# Nanobody variants against a CoA-binding domain-containing protein

An arginine projects from a helix of the target, a CoA-binding domain-containing protein from the Bacteroidota/Chlorobiota group, offering both a charged tip and a long aliphatic stem. A lysine and a patch of leucines lie nearby. The binder is a 123-residue nanobody (VHH), numbered sequentially rather than by an antibody scheme. All structures and binding outcomes here are computed predictions, not measurements.

Target sequence: MAELKKTLVLGASPNPSRISFKAVNNLVRAGHPVVAVGQRVGNIGNIAIAIDNPSVSEIDTVTLYLAPENQPDMYDYILNTISPKRIIFNPGTENAELSSLAKQKGIETREECTLLMLLKGIY

Starting nanobody: EVQLVESGGGLVQAGGSLRLFCAASGFTSDDYIDSWLRQAPGKRREWVALIFSDGFTLYADSVKDRFTISRDNAKNTVSLQMNSLKPEDTAIYFCARVDLESIGLFSEEDYYWGQGTQVTVSS

Here is the predicted structure of the unmutated complex.
Amino acid sequence: MAELKKTLVLGASPNPSRISFKAVNNLVRAGHPVVAVGQRVGNIGNIAIAIDNPSVSEIDTVTLYLAPENQPDMYDYILNTISPKRIIFNPGTENAELSSLAKQKGIETREECTLLMLLKGIY
Amino acid sequence: EVQLVESGGGLVQAGGSLRLFCAASGFTSDDYIDSWLRQAPGKRREWVALIFSDGFTLYADSVKDRFTISRDNAKNTVSLQMNSLKPEDTAIYFCARVDLESIGLFSEEDYYWGQGTQVTVSS
């Protein structure tokens, strides 16, 4: 009986070959409300990609698909504007600085592949 | 009716190579994920590699650049080429499929499993 977790996918892409595209689709398939935020306008199924870093309330989870070098410009957005309960660092996105800042604010952090968490029933 | 059958396991010296095969039969879906997982003695089952029906692949860090997952669509088989094998790669290897057209919450009921094949890497 997994609870549904409103999820912001940061680094979303309209390119079907990208793992963030697959993450959005599979989060939706699992019944989670999804907000997709990225740099390129487009759609992932019925989910439109926001490119203007919208302020969205009650985000449970931010799942990161940004390389660590692209994360510092997003710290304020993630930590203060979105302020989620949990951040997931997908493989290749691990960032000790952001993780430490998140933990100081009481945000749970996970270093795990979102798709695997869904497949394993631990999302 | 649906079935996954692994083969190709065996005993190999450290530094050697082995190729595992997983034959799928009875499946009708065109949208799925095939995976290889492994379970070493006394350890939990861990993910090794996955491949989407469209060819997109992911690997665990511990096997990246040594293992290659691939599909033969004509034979409906998934294989795992394992190079530069180490004693810590010793495990029972399982193939699994999740059917993305039978959408649910990624529960165990959406997963199909093979019986496993033993890989033993001696030093």

At the start, binder D31 and D54 form salt bridges with target R29 and K22, respectively, while binder I33, V98, F106 and Y111 gather around target L119. Each candidate is made from, and compared with, the best design so far, called the parent.

Candidate 1. D54V+F56I, binder against the target: a predicted regression from the parent. In the parent's CDR2, D54 pairs with target K22 and F56 lies against target I19 and K22. The variant cannot be placed reliably. Valine cannot form the salt bridge and isoleucine lacks the flat ring, so either mutation could be responsible.

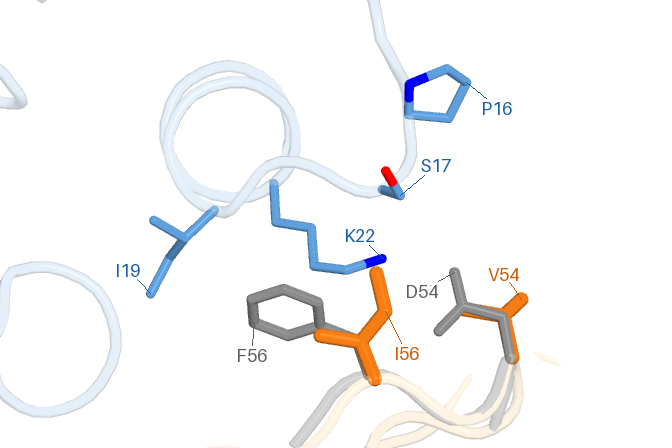
D54V+F56I overlaid on the parent's pose, with old side chains in gray, new ones in orange, and target P16, S17, I19 and K22 in blue. Each close-up shows one of several predicted models, with close polar atoms joined by dashes; the discussion ignores those that don't recur across predictions.

Candidate 2. The F56W+L105F variant's modelled grip on the target is about as tight as before. Tryptophan at binder position 56 still covers target I19 and K22, suggesting room for a larger aromatic ring. In CDR3, L105 only grazes target A30, and phenylalanine there merely brushes target M1, R29 and A30. Neither mutation is kept.

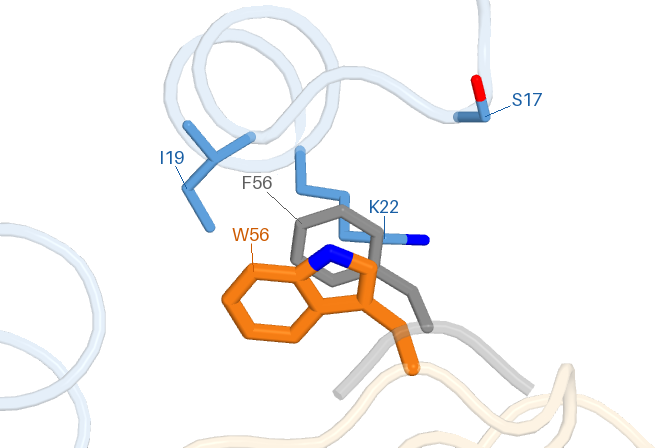
F56W beside target S17, I19 and K22.

Candidate 3. The F52D+L105S variant is predicted to bind less strongly than the parent. Binder F52, in CDR2, rests against target K22 and L115, whereas L105 is peripheral. No dependable pose emerges for the variant. Putting a short, charged side chain in place of a packed ring is plausibly the costlier change.

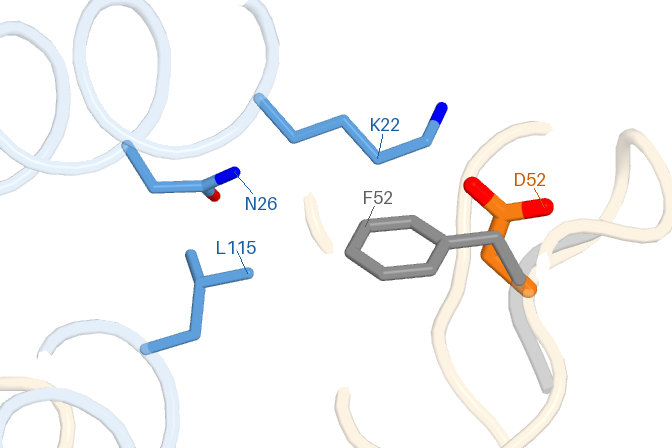
F52D overlaid on the parent's pose, with target K22, N26 and L115.

Candidate 4. After G104A+L105S, the binder is expected to hold the target more tightly than the parent does. In CDR3, G104 grazes target R29 and A30, while alanine grazes only R29; S105 gives up leucine's faint contact with A30. These contacts do not explain the gain. Since L105S is tolerated here, F52D looks the likelier cause of candidate 3's decline. Both mutations carry forward into the new parent.

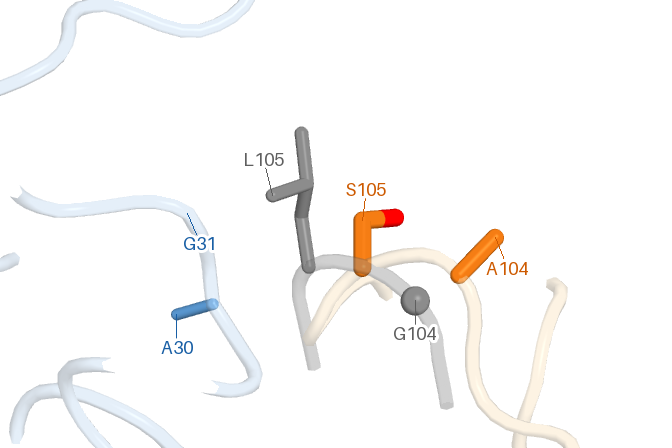
G104A+L105S near target A30 and G31.

Candidate 5. A104R+D110N is computed to be a strongly affinity-enhancing change. Binder position 104 loses its light touch on target R29, and neither R104 nor position 110, also in CDR3, makes a lasting contact. Direct contacts therefore offer no explanation. Adding a positive charge and removing a negative one might alter the loop's shape or electrostatics, but the two effects are not separated. This variant becomes the parent.

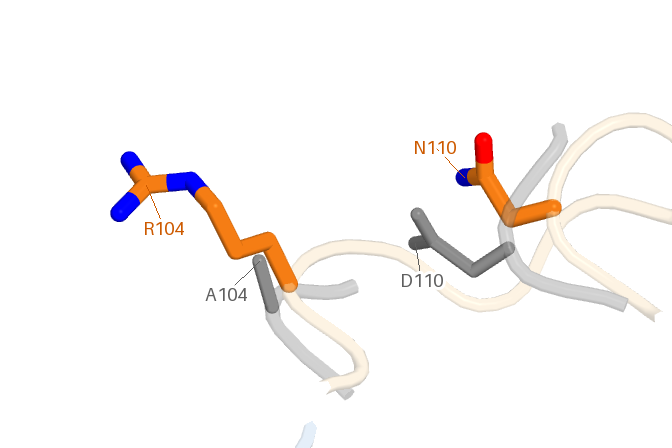
A104R+D110N, with no target residue near enough to draw.

Candidate 6. If I33V+S102R is applied, predicted binding drops sharply. In CDR1, I33 now only skims target L119, and valine packs against it; CDR3 position 102 has no stable contact either way. Elsewhere, binder framework residue W47 loses target L119 and K120, and binder F106 loses target R29. One local gain appears to be outweighed by wider losses.

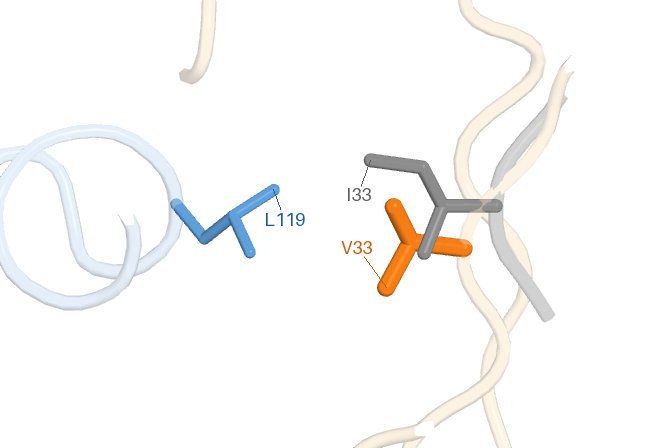
I33V beside target L119.

Candidate 7. F56I+F106D is a large predicted regression from the parent. Binder F56 covers target S17, I19 and K22, while F106 in CDR3 nestles among target N26, R29, A30, L118 and L119. The variant has no trustworthy pose. Aspartate probably suits that largely nonpolar pocket poorly, though both rings are removed together.

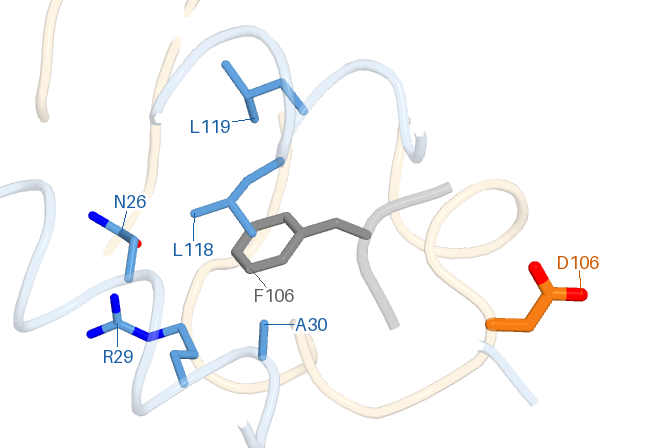
F106D overlaid on the parent's pose, with target N26, R29, A30, L118 and L119.

Candidate 8. The L100W+Y111R variant's modelled grip is far looser than the parent's. In CDR3, L100 lies along target R29 and hydrogen-bonds to it through the binder backbone; tryptophan touches target N26 and R29 but lacks that bond. Binder R111 keeps tyrosine's hydrogen bond to the target L119 backbone, but leans on K120 instead of L119, possibly bringing like charges together. Binder V98, R104 and F106 gain contacts with target L119, A30 and A2, respectively. These apparently fail to compensate, as binder F52 also loses target K22, and F106 loses target R29 and A30.

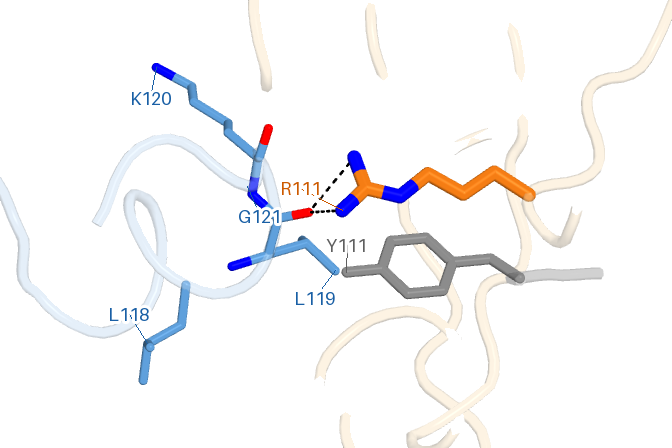
Y111R with target L118, L119, K120 and G121.

Candidate 9. The D54Q+I103D variant is predicted to bind much less strongly than the parent. Glutamine removes the charge that pairs with target K22, and aspartate replaces the CDR3 isoleucine resting on target R29. The variant's placement is too uncertain to assign contacts. Losing the salt bridge, the nonpolar packing or both could account for the result.

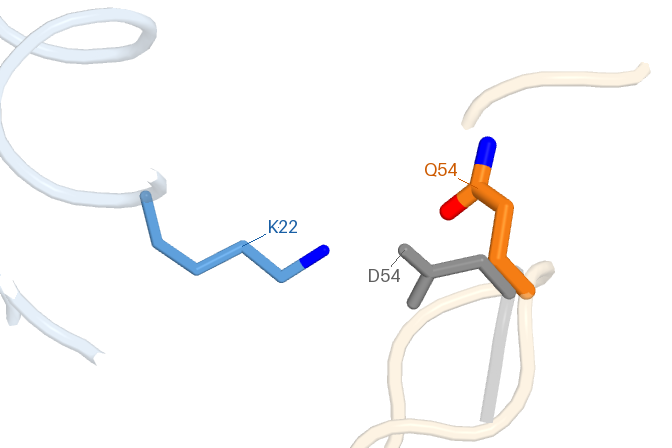
D54Q overlaid on the parent's pose, with target K22.

Candidate 10. After L100Y+I103E, the binder is expected to hold on far more loosely than the parent does. Binder Y100 packs against target N26 and R29 and hydrogen-bonds to N26, but the backbone bond to R29 is gone. E103 forms no lasting contact, despite a charge that might attract arginine, and binder F106 also loses R29. This suggests that enclosing the arginine matters more than offering it another acid.

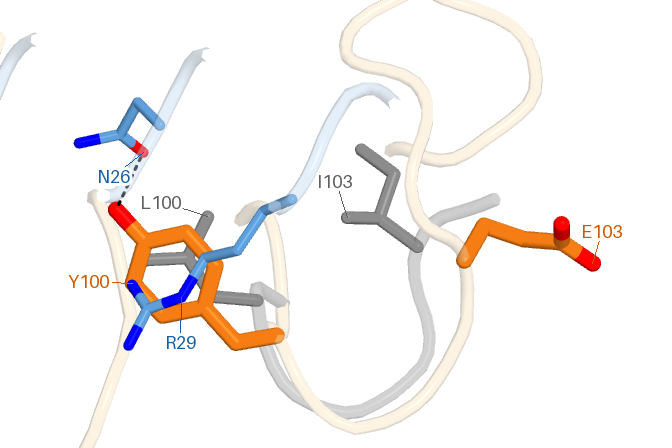
L100Y+I103E beside target N26 and R29.

Candidate 11. I33L+I103W is computed to be a strongly affinity-reducing change. Binder L33 sits more firmly on target L119 than isoleucine does, and W103 retains contact with target R29, but binder F106 loses its own contact with R29. The bulky indole may disturb packing around the arginine, although its effect is not isolated.

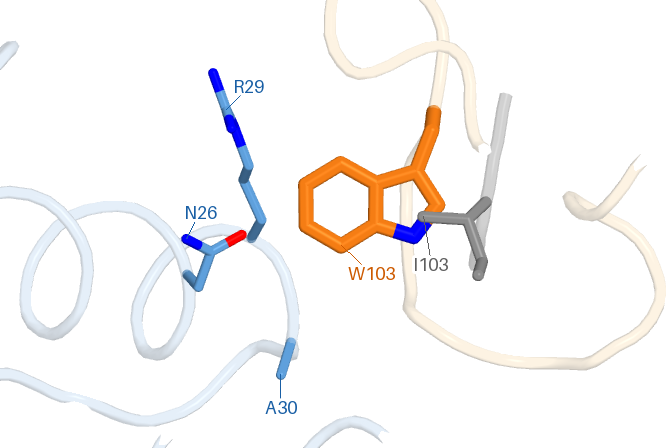
I103W with target N26, R29 and A30.

Candidate 12. If F52L+F56T is applied, predicted binding falls steeply. In the parent, both CDR2 rings touch target K22, and F56 extends over target S17 and I19. The variant yields no reliable pose. The smaller side chains probably cover the lysine's stem and its neighbours less well.

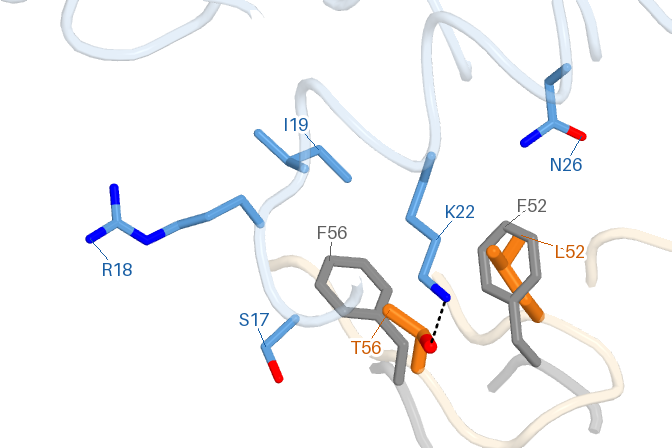
F52L+F56T with target S17, R18, I19, K22 and N26.

Candidate 13. F56Q+F106H, binder against the target: a large predicted regression. The parent's phenylalanines cover the target's I19/K22 patch and the pocket beside L118 and L119, respectively; the variant's contacts cannot be assigned confidently. Both replacements are more polar, which probably suits these surfaces poorly even though histidine retains a ring.

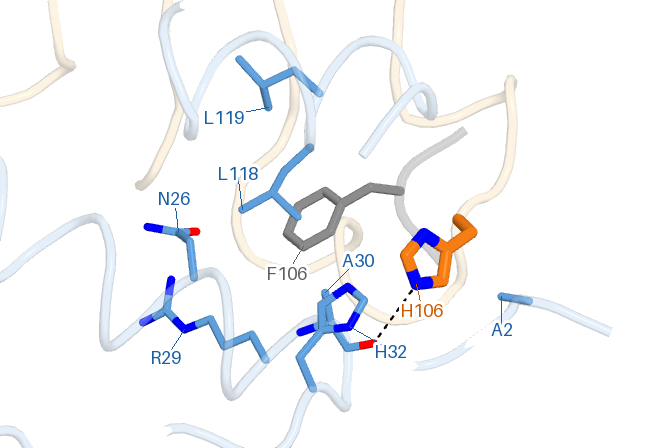
F106H with target A2, N26, R29, A30, H32, L118 and L119.

Candidate 14. The F56D+F106L variant's modelled grip is much looser than the parent's. The same two rings are replaced, again leaving no dependable pose. Aspartate could in principle attract target K22 but offers little to I19, and leucine, though nonpolar, may underfill the space that binder F106 occupies. Either could contribute.

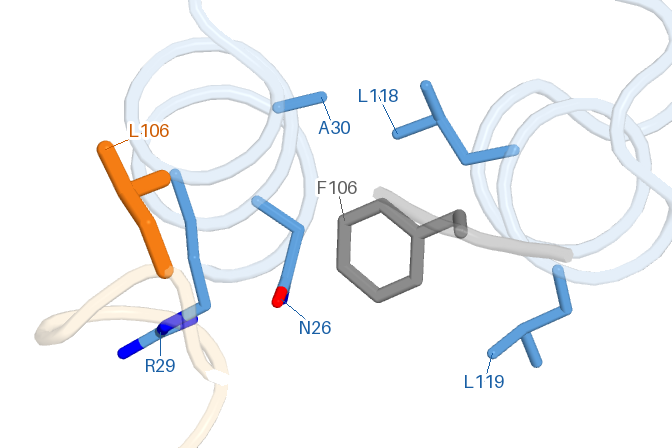
F106L overlaid on the parent's pose, with target N26, R29, A30, L118 and L119.

Candidate 15. The I33L+F52Y variant is predicted to bind far less strongly than the parent. Binder Y52 stays against target K22 and adds a hydrogen bond to N26, while L33 loses isoleucine's light contact with target L119. Binder W47 parts from target L119 and K120, and Y111 loses its bond to the L119 backbone. The added hydrogen bond seems insufficient to offset these losses.

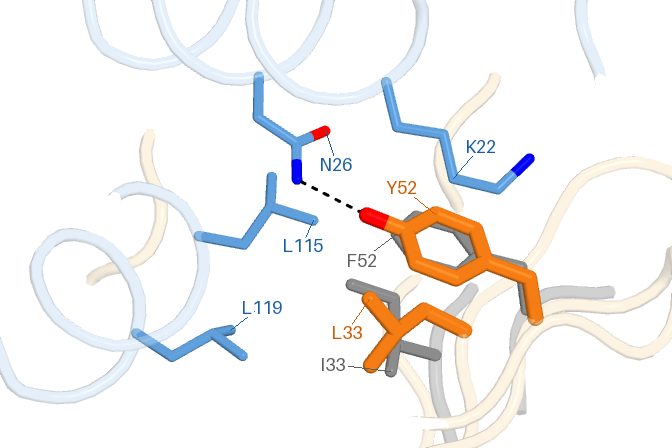
I33L+F52Y with target K22, N26, L115 and L119.

The best design overall is candidate 5, which carries G104R+L105S+D110N relative to the start. It is predicted to bind far better than the starting nanobody, with moderate confidence in the modelled interface.

Final nanobody: EVQLVESGGGLVQAGGSLRLFCAASGFTSDDYIDSWLRQAPGKRREWVALIFSDGFTLYADSVKDRFTISRDNAKNTVSLQMNSLKPEDTAIYFCARVDLESIRSFSEENYYWGQGTQVTVSS

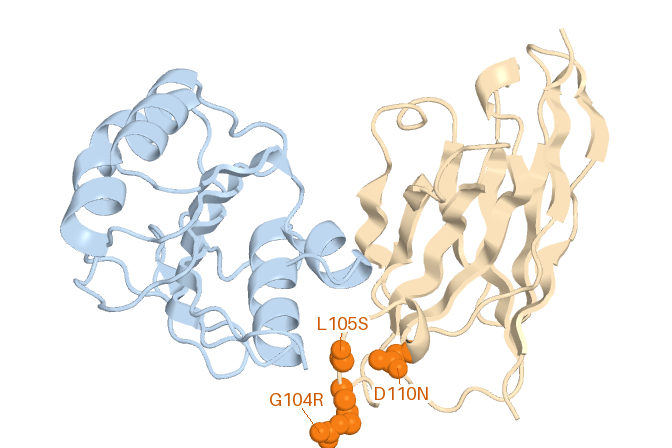
The final complex, with the target in pale blue, the binder in pale orange and side chains that differ from the start as orange spheres.

The predictions favor a binder that engages three neighbouring areas. Around target I19 and K22, they favor binder F52, a large aromatic at 56, an acid at 54 and nonpolar L58. Around target R29, they favor a salt bridge from binder D31, aliphatic packing from L100 and I103, and the L100 backbone hydrogen bond. At the target's leucine patch, they favor the binder aromatics W47 and Y111, with F106 spanning from there to R29. Off the interface, they favor the polar CDR3 combination of R104, S105 and N110, for reasons the contacts leave open.

The predictions disfavor variants that shrink the contacting rings or make them polar, put acids at binder position 103, or add bulk at 100 or 103. New contacts also seem not to pay when existing ones at target R29 or L119 are lost. Because every candidate pairs two mutations, these preferences at single positions remain inferences.